User: The target is the UPF0235 protein UWK_01622 from Thermodesulfobacteriota, or possibly one domain of it. Where does this 94-residue minibinder meet it?

Target: MPYLSNTGDGCLLLRVYVQPRASRNSFAGLHDNAMRLTITAPPVDGKANAAVIQFLASFLNVKKKDLEIKHGLQSRNKSVLIKGLSAEYIRSKVEAVSA

Starting binder: DRRFRFRQRVPLAPDEVVDVDVDARVRGNRERVTATAIRNGESRTFTFDFDLRKPEGMKERTFRLRGRRYRLEVESLKDKGRNKVATFVDRLPN

Reply: The site spans several target strands and nearby loops, with hydrophobic L13 and L81 among polar and charged residues such as D9, R15, K70 and H71. The binder faces it mainly with strands 1, 6 and 7. All structures and binding outcomes here are computed, not measured. Each trial mutates the best binder so far, called the parent sequence.

User: If the binder acquires F6N, which way does binding move?

Reply: Sharply downward, the prediction says. On strand 1, the binder's F6 lies against target N6, T7 and G8. With asparagine, no reliable bound arrangement emerges, which suggests that a small amide cannot replace the ring's broad surface. F6 stays.

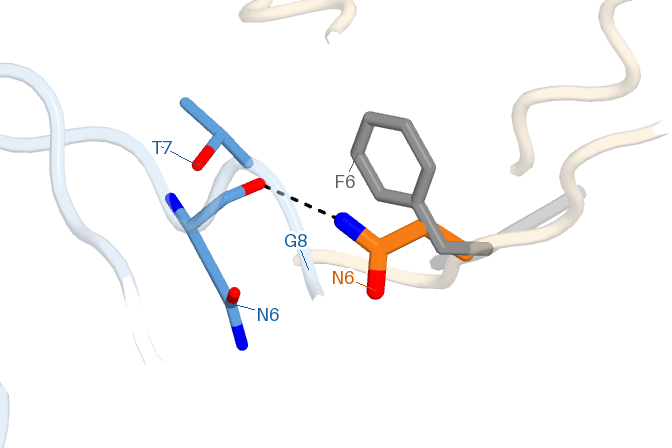
F6N beside target N6, T7 and G8, with the old side chain gray, the new one orange and target residues blue. These views use one predicted model apiece and draw its polar contacts as dashes; the text goes by what most predictions agree on, which may be fewer bonds.

User: Does L77F strengthen, weaken or preserve binding?

Reply: It strengthens it, by this estimate. The leucine on strand 6 touches target L13 and K70, and phenylalanine extends that reach to T7 and L81. The larger ring probably covers this hydrophobic patch more fully. Meanwhile, target R15 loses a salt bridge with binder E75 and gains one with binder D90. L77F is carried forward.

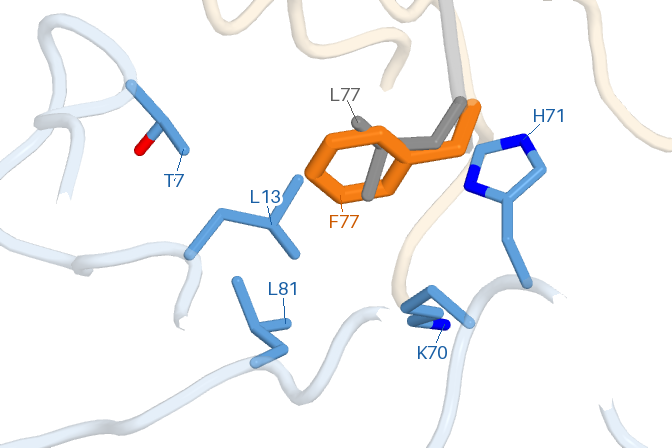
L77F with target T7, L13, K70, H71 and L81.

User: Explain what E75Y does to binding.

Reply: It enhances predicted binding. The glutamate on strand 6 touches target L13 and hydrogen-bonds to S79, but no longer pairs with R15. Tyrosine trades that hydrogen bond for packing across target L13, R15, H71 and S79, and the wider coverage may explain the gain. E75Y joins the parent sequence.

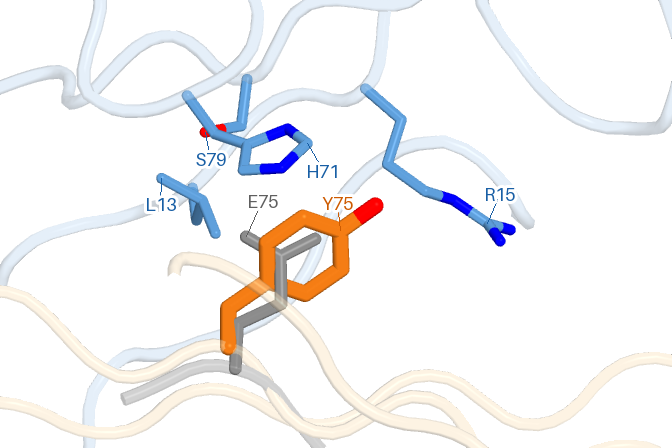
E75Y with target L13, R15, H71 and S79.

User: Tell me plainly whether V17I helps or harms.

Reply: Neither, really, in the prediction. This strand 2 position makes no lasting target contact with either side chain, so the extra carbon presumably has nothing to engage. V17 stays.

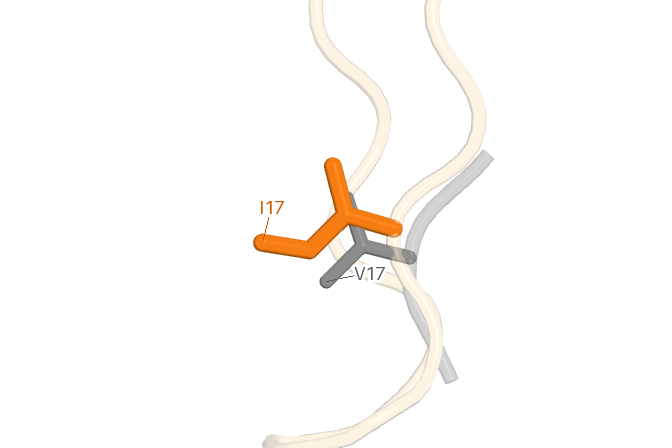
V17I, with no target residue near enough to draw.

User: Suppose the parent sequence acquires F88D. Where does binding go?

Reply: Far downward, as modelled. On strand 7, the binder's F88 nestles among target Y3, L4, S5, L13 and R15, and the aspartate variant cannot be placed on the target with confidence. A short, charged side chain probably leaves this surface uncovered and is costly to bury. F88 is retained.

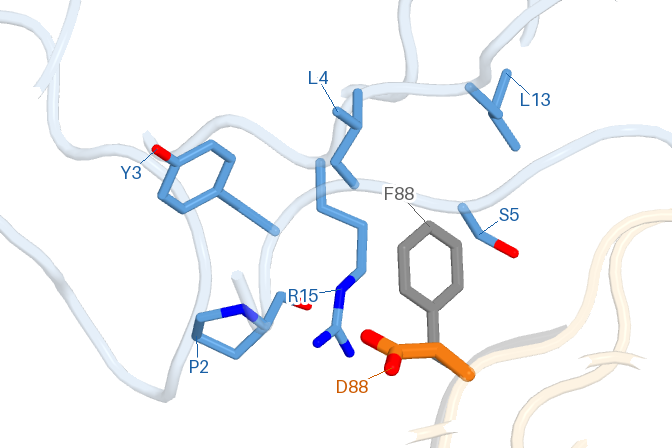
F88D laid onto the earlier design's pose, with target Y3, L4, S5, L13 and R15.

User: What is your best estimate for M58W?

Reply: It weakens binding, by this estimate. Methionine on strand 5 only grazes target H71. Tryptophan rests against it, but binder Y75 loses its contacts with target R15 and S79. The bulky ring may disturb that neighbor, outweighing new backbone hydrogen bonds from binder strand 1. The mutation is dropped.

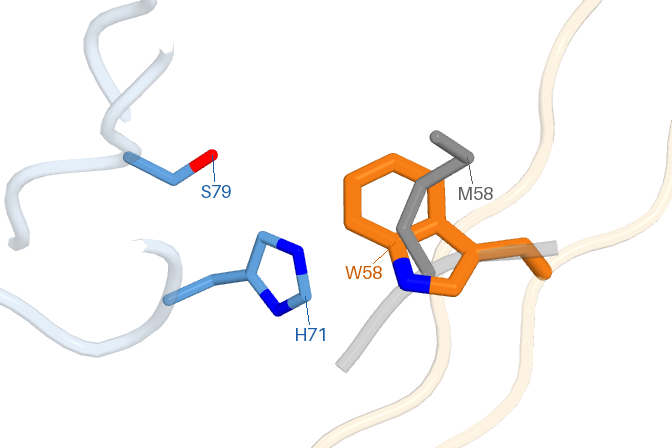
M58W with target H71 and S79.

User: What do Y75L and F77Y do together?

Reply: They greatly impair predicted binding. Leucine at binder position 75 keeps target H71 but loses L13, R15 and S79. Tyrosine at 77 retains the ring's contacts and also reaches target T7. Lost packing at 75 or a hydroxyl near hydrophobic surface at 77 could be responsible, and this trial cannot separate them. Neither is kept.

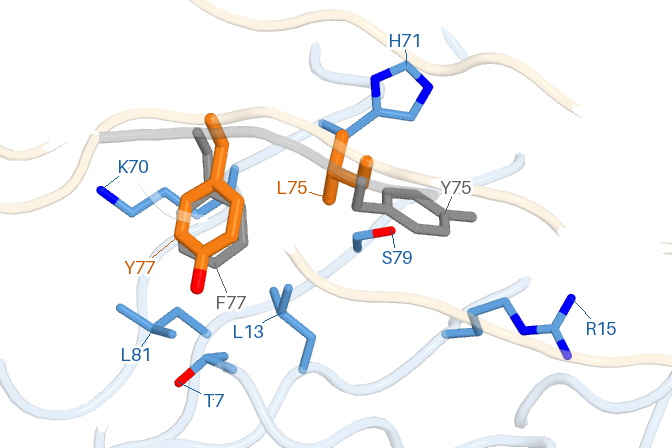
Y75L and F77Y with target T7, L13, R15, K70, H71, S79 and L81.

User: Does Y75D with A86S help or harm?

Reply: It harms predicted binding severely. In the parent sequence, Y75 and strand 7's A86 both touch target L13, while the variant yields no dependable complex. Both mutations bring more polar groups toward that leucine, a plausible cause, though their shares are unknown. The parent sequence stands.

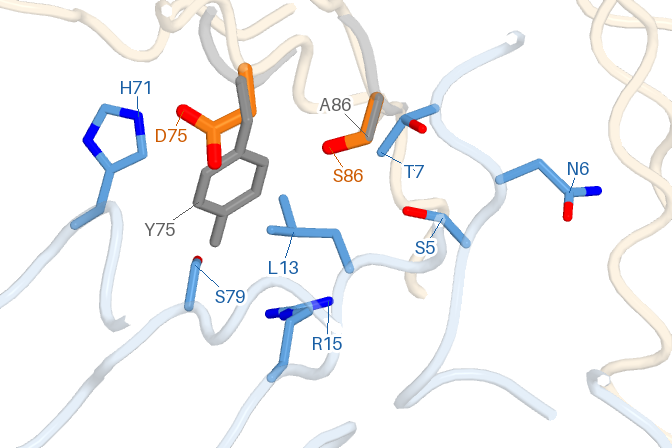
Y75D and A86S with target residues including L13, R15, H71 and S79.

User: Which direction does binding take with K80L?

Reply: It is predicted to stay about flat. This binder loop lysine sits near the similarly charged target K83, which leucine only brushes. Removing the repulsion seems to matter little, perhaps because water already screens it. K80 stays.

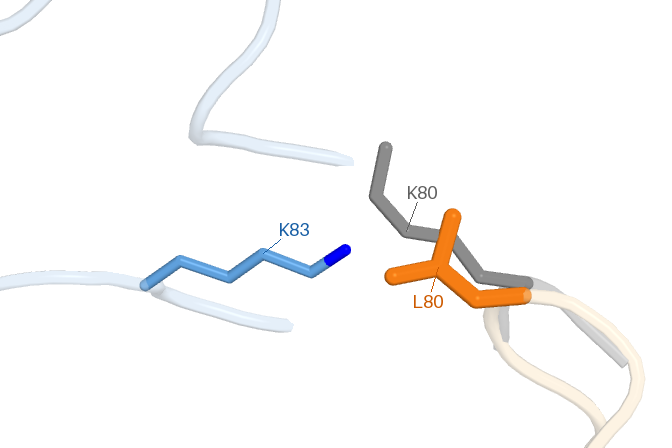
K80L with target K83.

User: Do Y75Q and K84D together strengthen, weaken or preserve binding?

Reply: They strengthen it, by this estimate. Glutamine at binder position 75 gives up target R15, keeps L13 and H71, and hydrogen-bonds to S79. On strand 7, binder K84 forms a salt bridge with target D9. Aspartate instead hydrogen-bonds to target T7 and the backbone of G8 and D9, while binder R2 takes over the salt bridge and binder F4 meets target G8. This fit to the loop may outweigh placing like charges together, although neither mutation can be credited alone. Both enter the parent sequence.

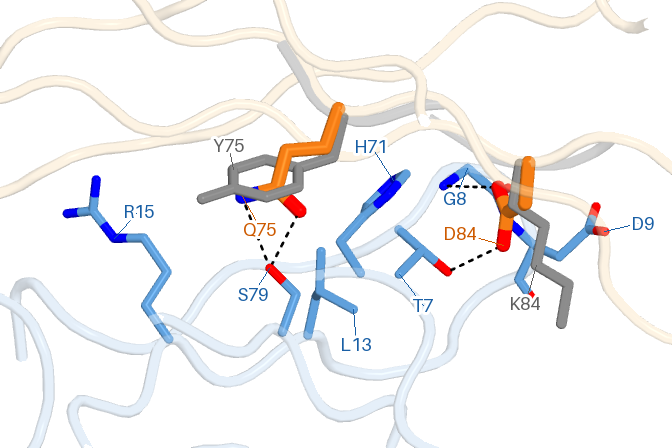
Y75Q and K84D with target T7, G8, D9, L13, R15, H71 and S79.

User: Explain the effect of E73R with A86S.

Reply: The pair badly impairs modelled binding. Binder E73, on strand 6, forms a salt bridge with target R15, and binder A86 touches target T7 and L13. The variant has no trustworthy docked position. Arginine may repel target R15, but A86S also appears in an earlier pair with a large loss, so the charge reversal cannot take sole blame. Both are discarded.

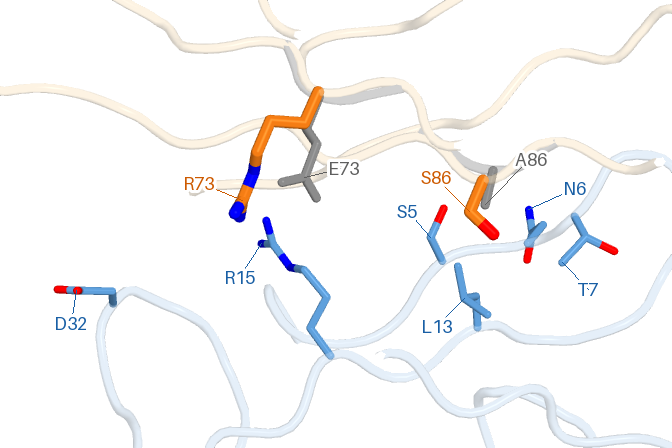
E73R and A86S laid onto the earlier design's pose, with target residues including T7, L13, R15 and D32.

User: Is S76V a help or a harm?

Reply: Neither, as computed. This strand 6 residue hydrogen-bonds to target H71 through its own backbone, and valine does the same, which likely explains the tolerance. S76 remains.

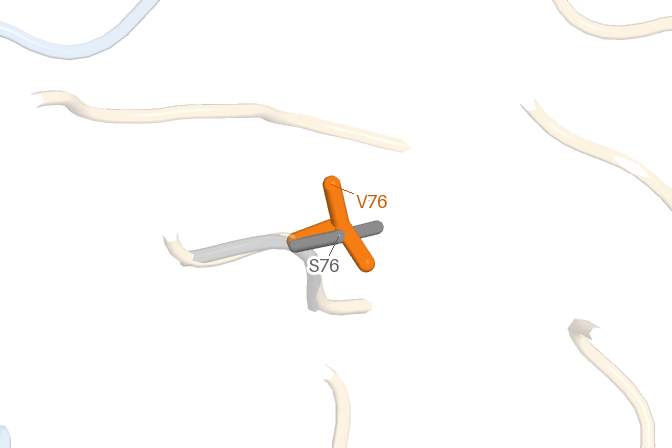
S76V, with no target residue close enough to show.

User: If the parent sequence gains S76H and D90E, which way does binding move?

Reply: Steeply downward, by prediction. Histidine preserves the backbone bond to target H71. On strand 7, binder D90 has a salt bridge to target R15 and a hydrogen bond to N33, whereas glutamate hardly engages either. Binder E73 also loses its bridge to target R15, and binder Q75 its contact with target L13. The longer acid may fit poorly despite its matching charge, though S76H could contribute. Neither is kept.

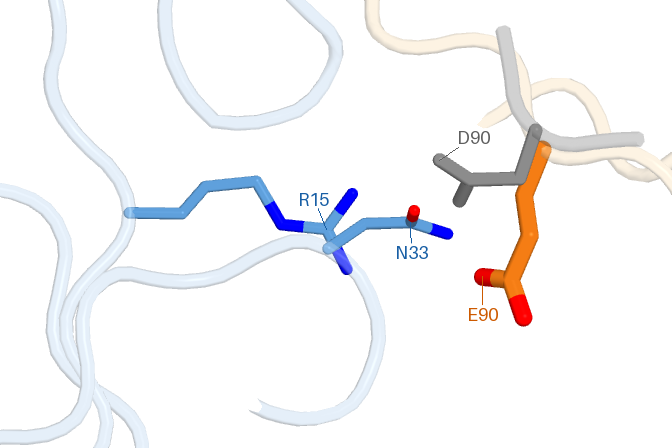
D90E with target R15 and N33.

User: How do you estimate K78Q with D90Q affects binding?

Reply: The pair is expected to weaken it. Binder position 78, on strand 6, keeps its backbone hydrogen bond to target K70. Glutamine at 90 still touches target N33, but hydrogen-bonds to D32 instead and has no salt bridge to R15. The lost charge is a likely cause, though it is not tested alone. The parent sequence is unchanged.

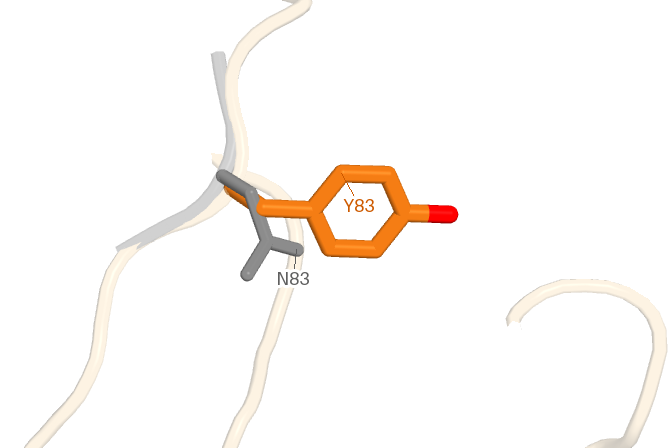
N83Y, with no target residue near enough to draw.

User: What does N83Y do to binding?

Reply: It leaves predicted binding essentially unchanged. This trial precedes the K78Q and D90Q pair, as do D84M and the F77Y and D79I pair, and all share one parent sequence. The asparagine on strand 7 only skims target D9, and tyrosine finds no stable contact, so its ring apparently adds nothing. N83 stays.

User: Plainly, does D84M help or harm?

Reply: It harms predicted binding. Methionine lies against target T7, D9, C11 and L81, but loses aspartate's hydrogen bonds to T7 and the loop backbone. Binder R2 and F4 also lose their hold on target D9 and G8. This suggests that the loop rewards well-placed hydrogen bonds over hydrophobic bulk. D84 is retained.

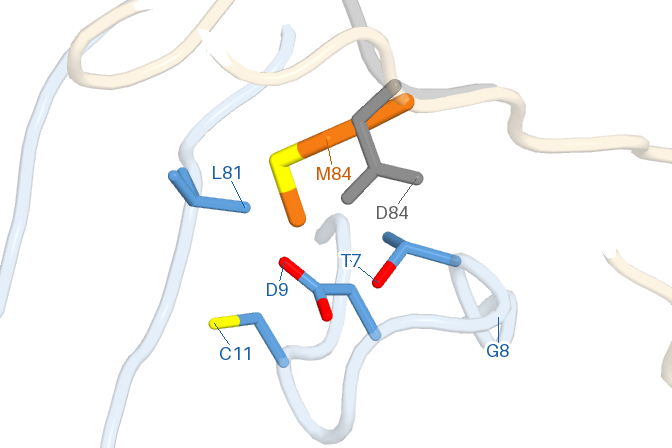
D84M with target T7, G8, D9, C11 and L81.

User: Where does binding go with F77Y and D79I?

Reply: Far downward, as modelled. Tyrosine loses the ring's contact with target L13. Isoleucine, also on strand 6, touches target D9 and L81 but forfeits aspartate's salt bridges to K70 and K83. Either loss could matter, especially as both pairs containing F77Y fare badly. Neither mutation is kept.

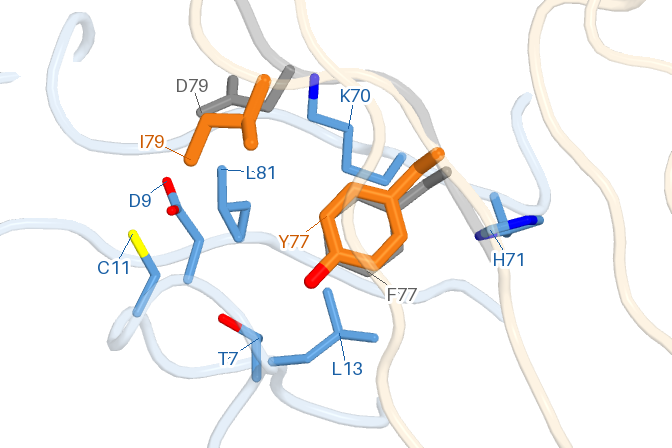
F77Y and D79I with target residues including T7, D9, L13, K70 and L81.

User: Returning to K78Q with D90Q, does anything shift elsewhere?

Reply: Alongside the predicted weakening, binder Q75 gains a hydrogen bond to target H71, and binder A86 loses contact with target T7. The new bond apparently does not offset the losses.

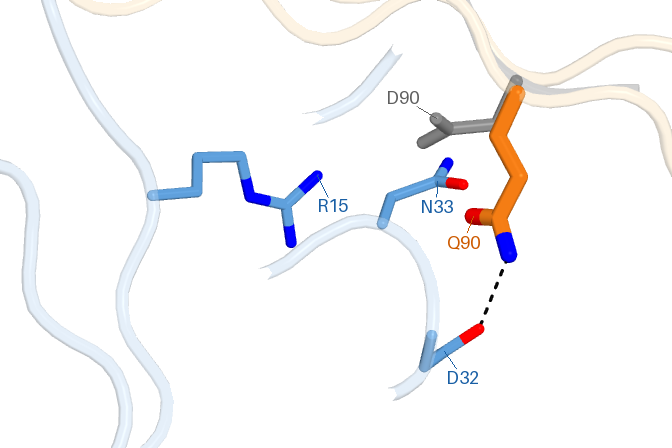
D90Q with target R15, D32 and N33.

User: Does G57H strengthen, weaken or preserve binding?

Reply: It preserves it, by this estimate. Glycine on strand 5 scarcely reaches target H71, while histidine rests against it and forms a hydrogen bond. Binder Q8 loses its bond to the backbone of target N6, so the changes may cancel. G57 stays.

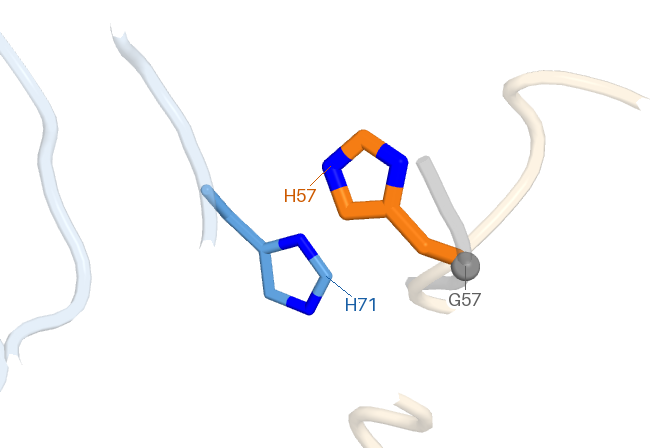
G57H with target H71.

User: Which design is best overall, and what does this target want?

Reply: The best carries E75Q, L77F and K84D, and is predicted to bind far better than the start, with a confidently modelled interface.

Best binder: DRRFRFRQRVPLAPDEVVDVDVDARVRGNRERVTATAIRNGESRTFTFDFDLRKPEGMKERTFRLRGRRYRLEVQSFKDKGRNDVATFVDRLPN

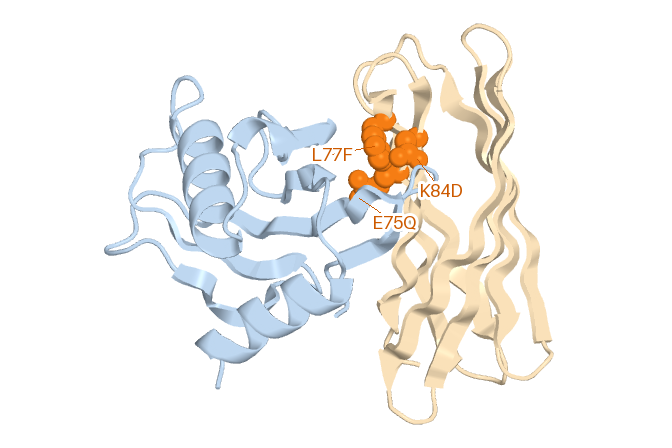
The final complex, with the target pale blue, the binder pale orange and side chains that differ from the start as orange spheres.

The predictions favor phenylalanine at binder positions 6, 77 and 88, covering the target's N-terminal stretch and the patch around L13 and L81. At binder position 75, tyrosine improves on glutamate, and glutamine does well alongside D84, whose short side chain hydrogen-bonds to the target from T7 to D9.

They also favor keeping binder E73 and D90 by target R15, binder D79 by target K70 and K83, and the small A86 against target L13, although that evidence comes from paired mutations. They argue against small polar replacements at binder positions 6 and 88, tryptophan at 58, methionine at 84 and, less certainly, tyrosine at 77. The single mutations at 17, 57, 76, 80 and 83 make little predicted difference.